Side-chain swaps in a minibinder against a Maf-like protein

Target, a Maf-like protein or one domain of it: MKIVICGSVNFPEKMKEVRAGLEELGHSVVLPASIDKDNLNSYEDAQRLKTSEDYIDRIKGERTIAHFNEIKEGDAILVVNPEKKGIPNYIGGATFAEMMFAFYCGKPIFLLNPIPDHEELAFFRDEIKGTKPVVINGDLSLVKHARA

Starting binder, 86 residues: GDEEDEEDEEDEEDEEDELEEKSEKVDNAKAYIMARIVKILQEYKGENPEKKKKELEEFEEAMEEYFKENGFNVELVRELFDLFLN

Modelled complex:
Amino acid sequence: MKIVICGSVNFPEKMKEVRAGLEELGHSVVLPASIDKDNLNSYEDAQRLKTSEDYIDRIKGERTIAHFNEIKEGDAILVVNPEKKGIPNYIGGATFAEMMFAFYCGKPIFLLNPIPDHEELAFFRDEIKGTKPVVINGDLSLVKHARA
Amino acid sequence: GDEEDEEDEEDEEDEEDELEEKSEKVDNAKAYIMARIVKILQEYKGENPEKKKKELEEFEEAMEEYFKENGFNVELVRELFDLFLN
């Protein structure tokens, strides 16, 4: 399957690790474009990118649309939701937007970790459940719904 | 712009905090826009195409105004709506 990785680009090492695991299982994998184009190798690299004026005003929009188009063309998404800012299984607004689009496009949604259950994310939690994600708890072999 | 020069003594992390906050506001706006569009499209699935079109246009105008008021890139709003109109 063509699997589109979604999530915070703050975790480029984890995204690359997940890509490698999915590729070992025979999947084609797409990372968020910023991982390679902006040479993100650490949380600090991502923070530097996200706080630049040019990124917020122009690059972010271009990367957002590019990734939505990858979701539309792919077979499924896998959300990489590690802990962020002390919140387990973090899903922020950008990732939630990608889950909503995948849901609308009829693309299966896999979650690497459980749906977040934190008060700061309560606004998103019910909407996330509504996208009908499949929680795989790190087991990449569960990414296989392509049999329709 | 030049306003940031007058505040460069405030502390070196304050500009990064403001940009991160702006980035998060844009992300939250993306989430809201995508969720609202999907709900409108599902509500009018194959029915009332004129009411659906009107509701989407009114929502797009509201979001473009919100982006303008907050200094965000208005083209992102238009591109998000275009994803659904192909």

The site is mostly helical. It combines a nonpolar surface (target F68, F96, M100, F101 and Y104) with charged side chains (target K60, K85 and E127), and the binder meets it with helices 1 and 3. All structures and outcomes here are computed, with no binding measurements behind them. Each mutant is built on the current lead, initially the starting binder, and compared with it. Residues belong to the binder unless labelled as the target's.

Mutant 1. V26Q/L83N makes predicted affinity fall sharply, and no reliable complex is modelled. In the lead, V26 in helix 1 rests against target K60, and L83 in helix 3 against target F68 and F101. A polar amide probably suits those aromatic rings poorly, although the two swaps cannot be separated.

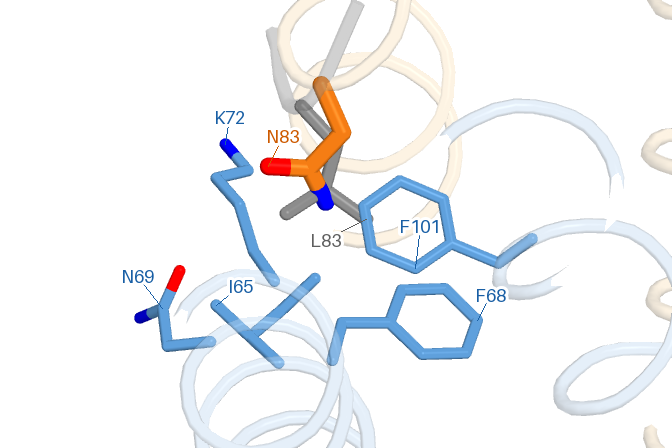
L83N near target F68 and F101, with the old side chain gray, the new one orange and target residues blue. Throughout, dashed lines are the polar contacts of just the one model drawn; some don't hold up in repeat predictions, and the text doesn't count them.

Mutant 2. With K22N/N28A/L83Q, predicted affinity again falls steeply, leaving the binder's placement uncertain. In helix 1, the swaps remove K22, which forms a salt bridge with target D57, and N28, which only grazes the target. A polar residue at 83 is common to both mutants, pointing to a need for nonpolar packing there.

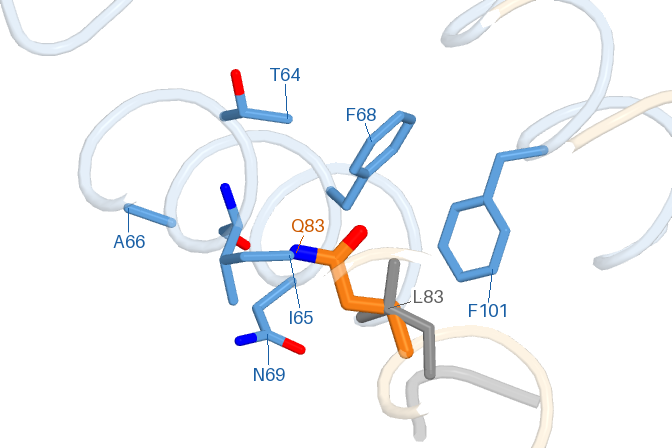
L83Q near target F68 and F101, with the mutant superimposed on the earlier design's pose.

Mutant 3. K39H/Q42M leaves predicted affinity about level, and the lead is kept. In helix 1, H39 replaces a salt bridge to target E127 with a hydrogen bond, while M42 lies against target F103, which glutamine hardly reached. These changes may offset each other, or both may matter little.

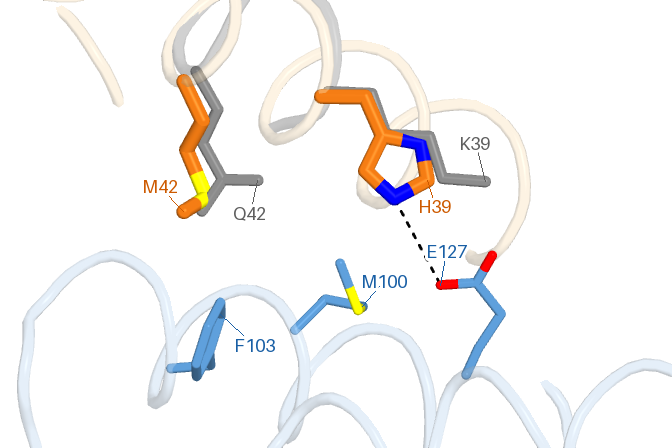
K39H and Q42M with target M100, F103 and E127.

Mutant 4. For E16K/S23N, predicted affinity rises, and this becomes the current lead. Both helix 1 positions keep their partners: K16 touches target T51, and N23, like the serine, contacts target I56 and hydrogen-bonds to target K60. The contacts do not explain the gain.

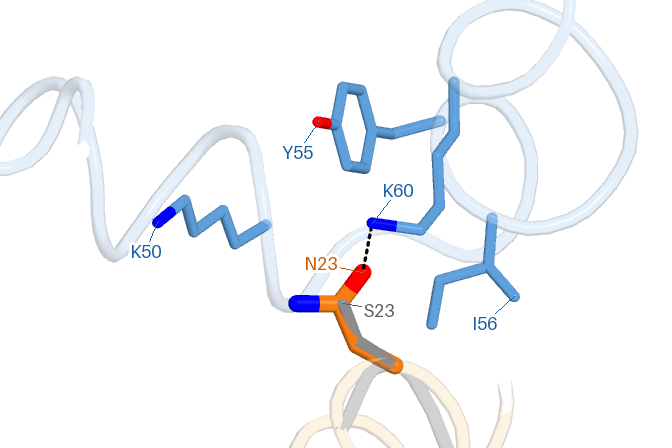
S23N with target K50, Y55, I56 and K60.

Mutant 5. D27R causes a large fall in predicted affinity. D27, in helix 1, forms a salt bridge with target K60, whereas arginine sets a positive charge beside that lysine. The binder shifts, and V26, A31 and L76 lose contact with target K60, F96 and T64, respectively. This lone swap suggests that the charge pair helps hold the binder in place.

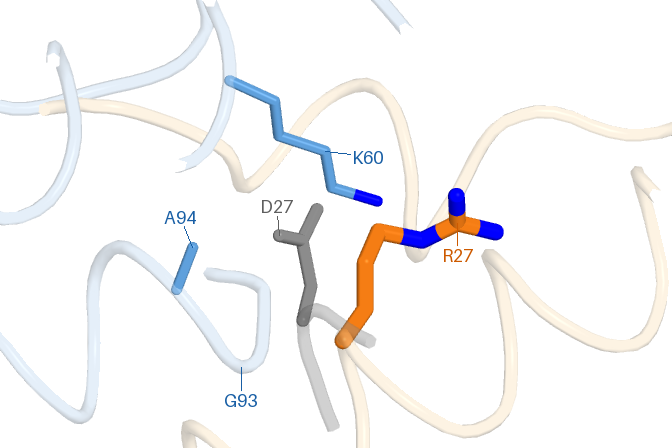
D27R with target K60, G93 and A94.

Mutant 6. N28T/K30H/L41Q sends predicted affinity far down, with no dependable model of the complex. All three lie in helix 1. In the lead, N28 is marginal, K30 hydrogen-bonds to target T64, and L41 leans on target Y104. Polar glutamine may cover that ring poorly, or histidine may fit badly, but no single cause is isolated.

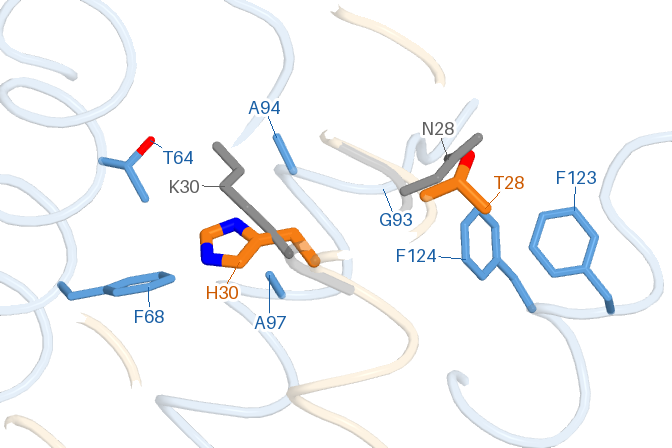
K30H and N28T with target T64, G93, A94 and F124.

Mutant 7. A35Y makes predicted affinity rise and is carried forward. Alanine at this helix 1 position scarcely reaches target F96 and M100. Tyrosine extends to pack against target F96, F123 and E127, and nearby A31 gains contact with target F124. The larger side chain probably fills space that alanine leaves open.

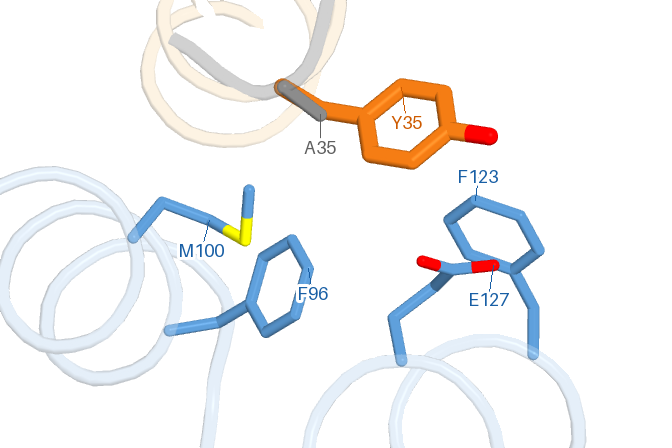
A35Y with target F96, M100, F123 and E127.

Mutant 8. After N23I/D27S/N86M, predicted affinity falls a long way. I23 contacts target K50, Y55 and I56 but cannot hydrogen-bond to target K60, and S27 gives up the salt bridge to the same lysine. Position 86, at the chain's end, only brushes target K72 either way. Losing both polar partners of target K60 is the likely cause, consistent with D27R.

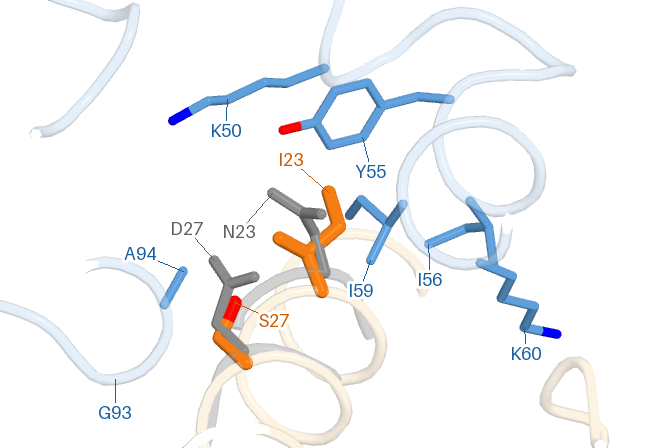
N23I and D27S with target Y55, I56, K60 and A94.

Mutant 9. N28F/Y35K brings a fall in predicted affinity, so the lead stands. In helix 1, F28 adds packing against target F123 and F124. K35 stays against target F96 and forms a salt bridge with target E127, but loses target F123. The new contacts look favorable and do not account for the decline, which could come from either swap.

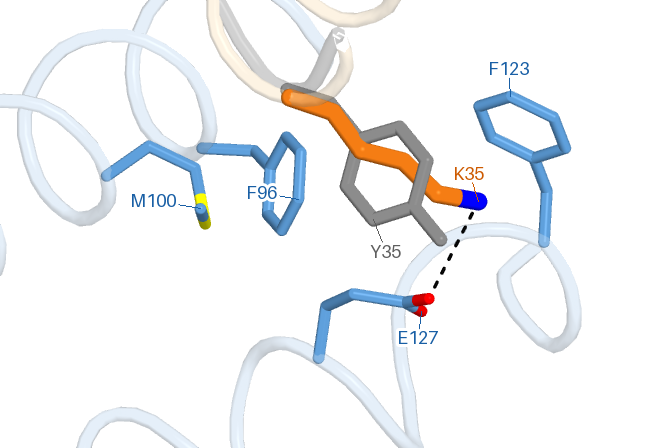
Y35K with target F96, M100, F123 and E127.

Mutant 10. K30L leaves predicted affinity essentially unchanged and is not retained. Leucine removes a positive charge from beside target K60, but also loses the hydrogen bond to target T64, and it only skims target T64 and A97. Relief of repulsion may balance the lost contacts.

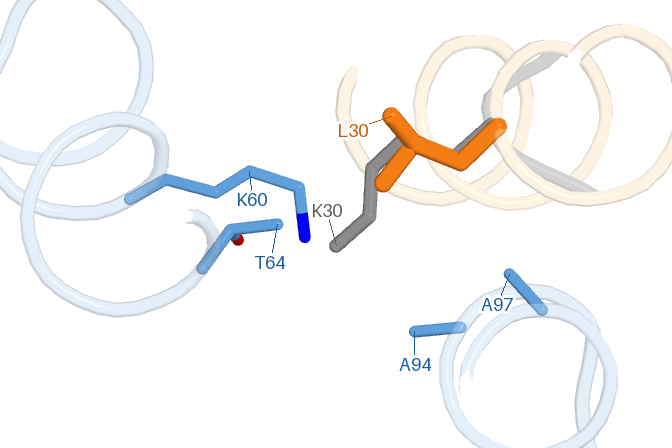
K30L with target K60, T64, A94 and A97.

Mutant 11. With L80I/L85K, predicted affinity holds steady and the lead stays. In helix 3, I80 meets target I65 and F68 more lightly than leucine does. Position 85, in the terminal loop, has no lasting target contact with either side chain. Position 80 appears to tolerate a change of shape that keeps it nonpolar.

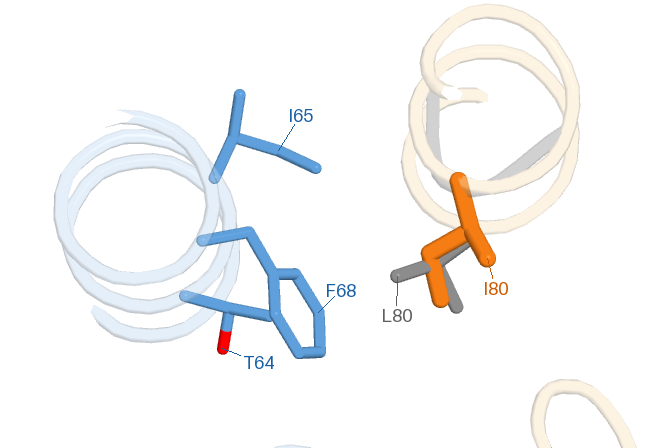
L80I with target T64, I65 and F68.

Mutant 12. E4N/A31V/L83S produces a steep fall in predicted affinity and no trustworthy pose. E4, early in helix 1, makes no stable contact. A31 sits against target G93, F96 and F124, where valine may be too bulky. Serine at 83 again takes a nonpolar side chain away from target F68 and F101, though always in the company of other swaps.

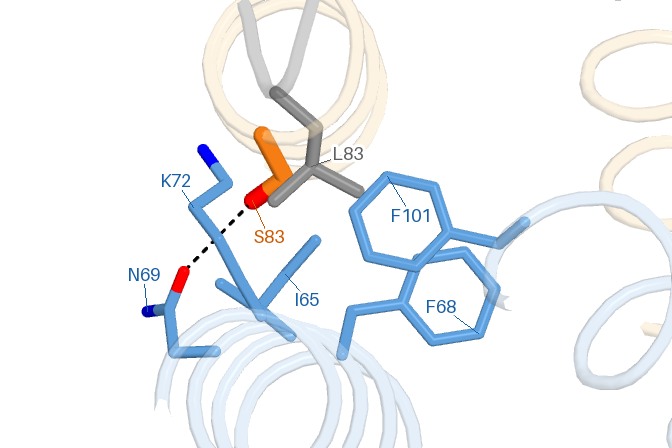
L83S with target I65, F68 and F101.

Mutant 13. K16E/L41M/E79P has little effect on predicted affinity and is set aside. Position 16 grazes target T51 with either charge, M41 keeps the contact with target Y104, and P79 in helix 3 still meets target I65. L76 loses contact with target T64 and I65, while L83 picks up the latter. The tolerated reversal at 16 hints that S23N matters more in mutant 4.

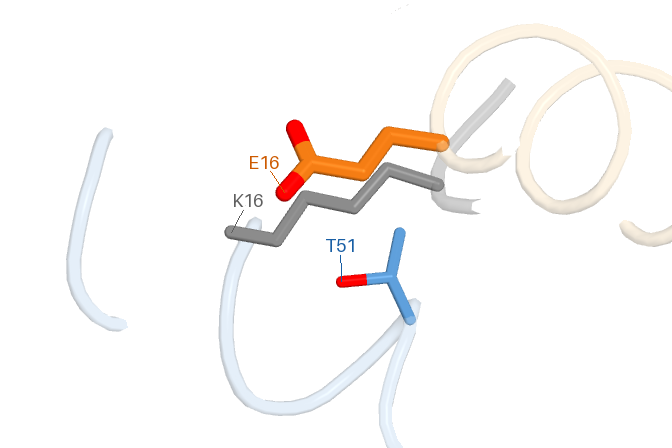
K16E beside target T51.

Mutant 14. On making E20L/L41I/N73D, predicted affinity rises, giving a new lead. L20, in helix 1, exchanges a salt bridge with target K85 for packing against target K50 and T51. I41 remains on target Y104. Loop residue D73 loses a hydrogen bond to the backbone of target D57 and makes only light contact. The nonpolar packing at 20 is a plausible source of the gain, but it is not tested alone.

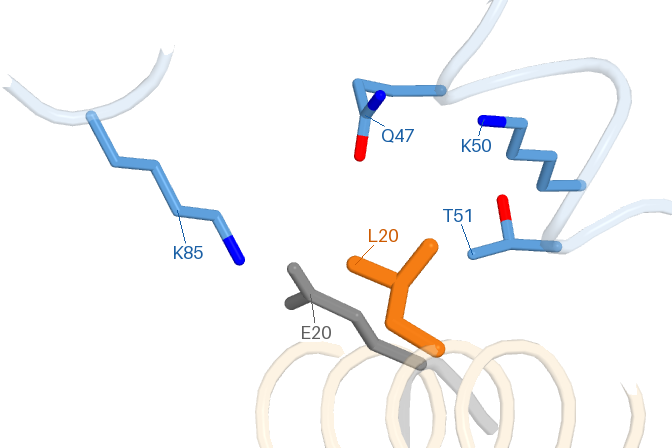
E20L with target Q47, K50, T51 and K85.

Mutant 15. K30L/Y35K/L80I gives about the same predicted affinity, and the lead is kept. L30 again loses the hydrogen bond to target T64, and I80 stays against target I65 and F68. K35 trades packing on target F96 and M100 for a salt bridge with target E127. Lysine can apparently stand in for tyrosine here, which casts suspicion on N28F in mutant 9, although the backgrounds differ.

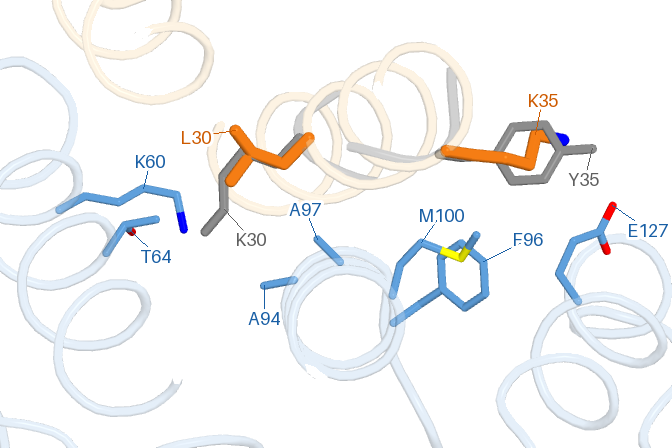
Y35K and K30L with target K60, T64, F96 and E127.

Mutant 16. Under K30L/F59L, predicted affinity barely moves, and neither swap is adopted. Position 59, in helix 2, has no steady target contact, and L30 again sits loosely by target T64 and A97. Target M100 gains M34 as a partner and loses Y35, while the L83 backbone hydrogen-bonds to target K72. These adjustments bring no evident net benefit.

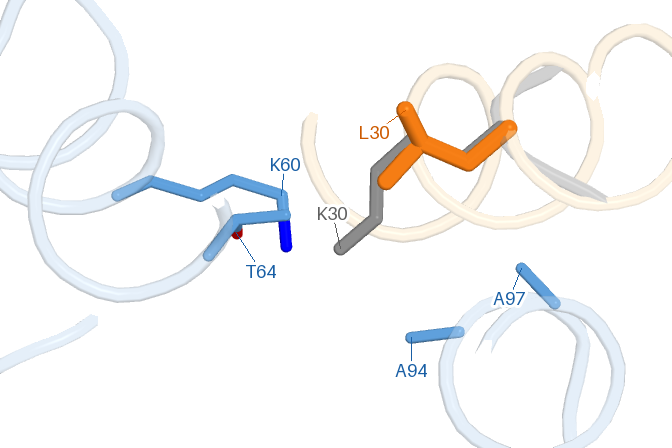
K30L with target K60, T64, A94 and A97.

The best design is mutant 14, carrying E16K/E20L/S23N/A35Y/L41I/N73D. Its interface is confidently modelled, and its predicted affinity is far above that of the starting binder.

Final sequence: GDEEDEEDEEDEEDEKDELLEKNEKVDNAKAYIMYRIVKIIQEYKGENPEKKKKELEEFEEAMEEYFKENGFDVELVRELFDLFLN

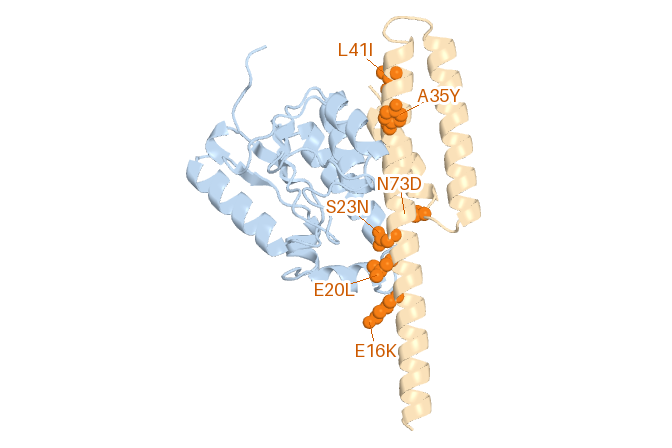
The final complex, with the target pale blue, the binder pale orange and side chains that differ from the start as orange spheres.

The predictions favor a binder that gives target K60 an acidic partner at 27 and a hydrogen-bonding one at 23. They also favor nonpolar side chains at 34, 38, 41, 80, 83 and 84, covering target F68, F101, Y104 and their neighbors. Position 35 suits a long side chain that reaches target E127, with tyrosine the clearest gain, and leucine at 20 belongs to a favored combination. Positions 16 and 30 accept more than one kind of chemistry. The clearest thing to avoid is a positive charge at 27. On evidence from combined swaps, the predictions also disfavor losing the acid at 27, polar residues at 83, and possibly glutamine at 41 or added bulk at 28 and 31.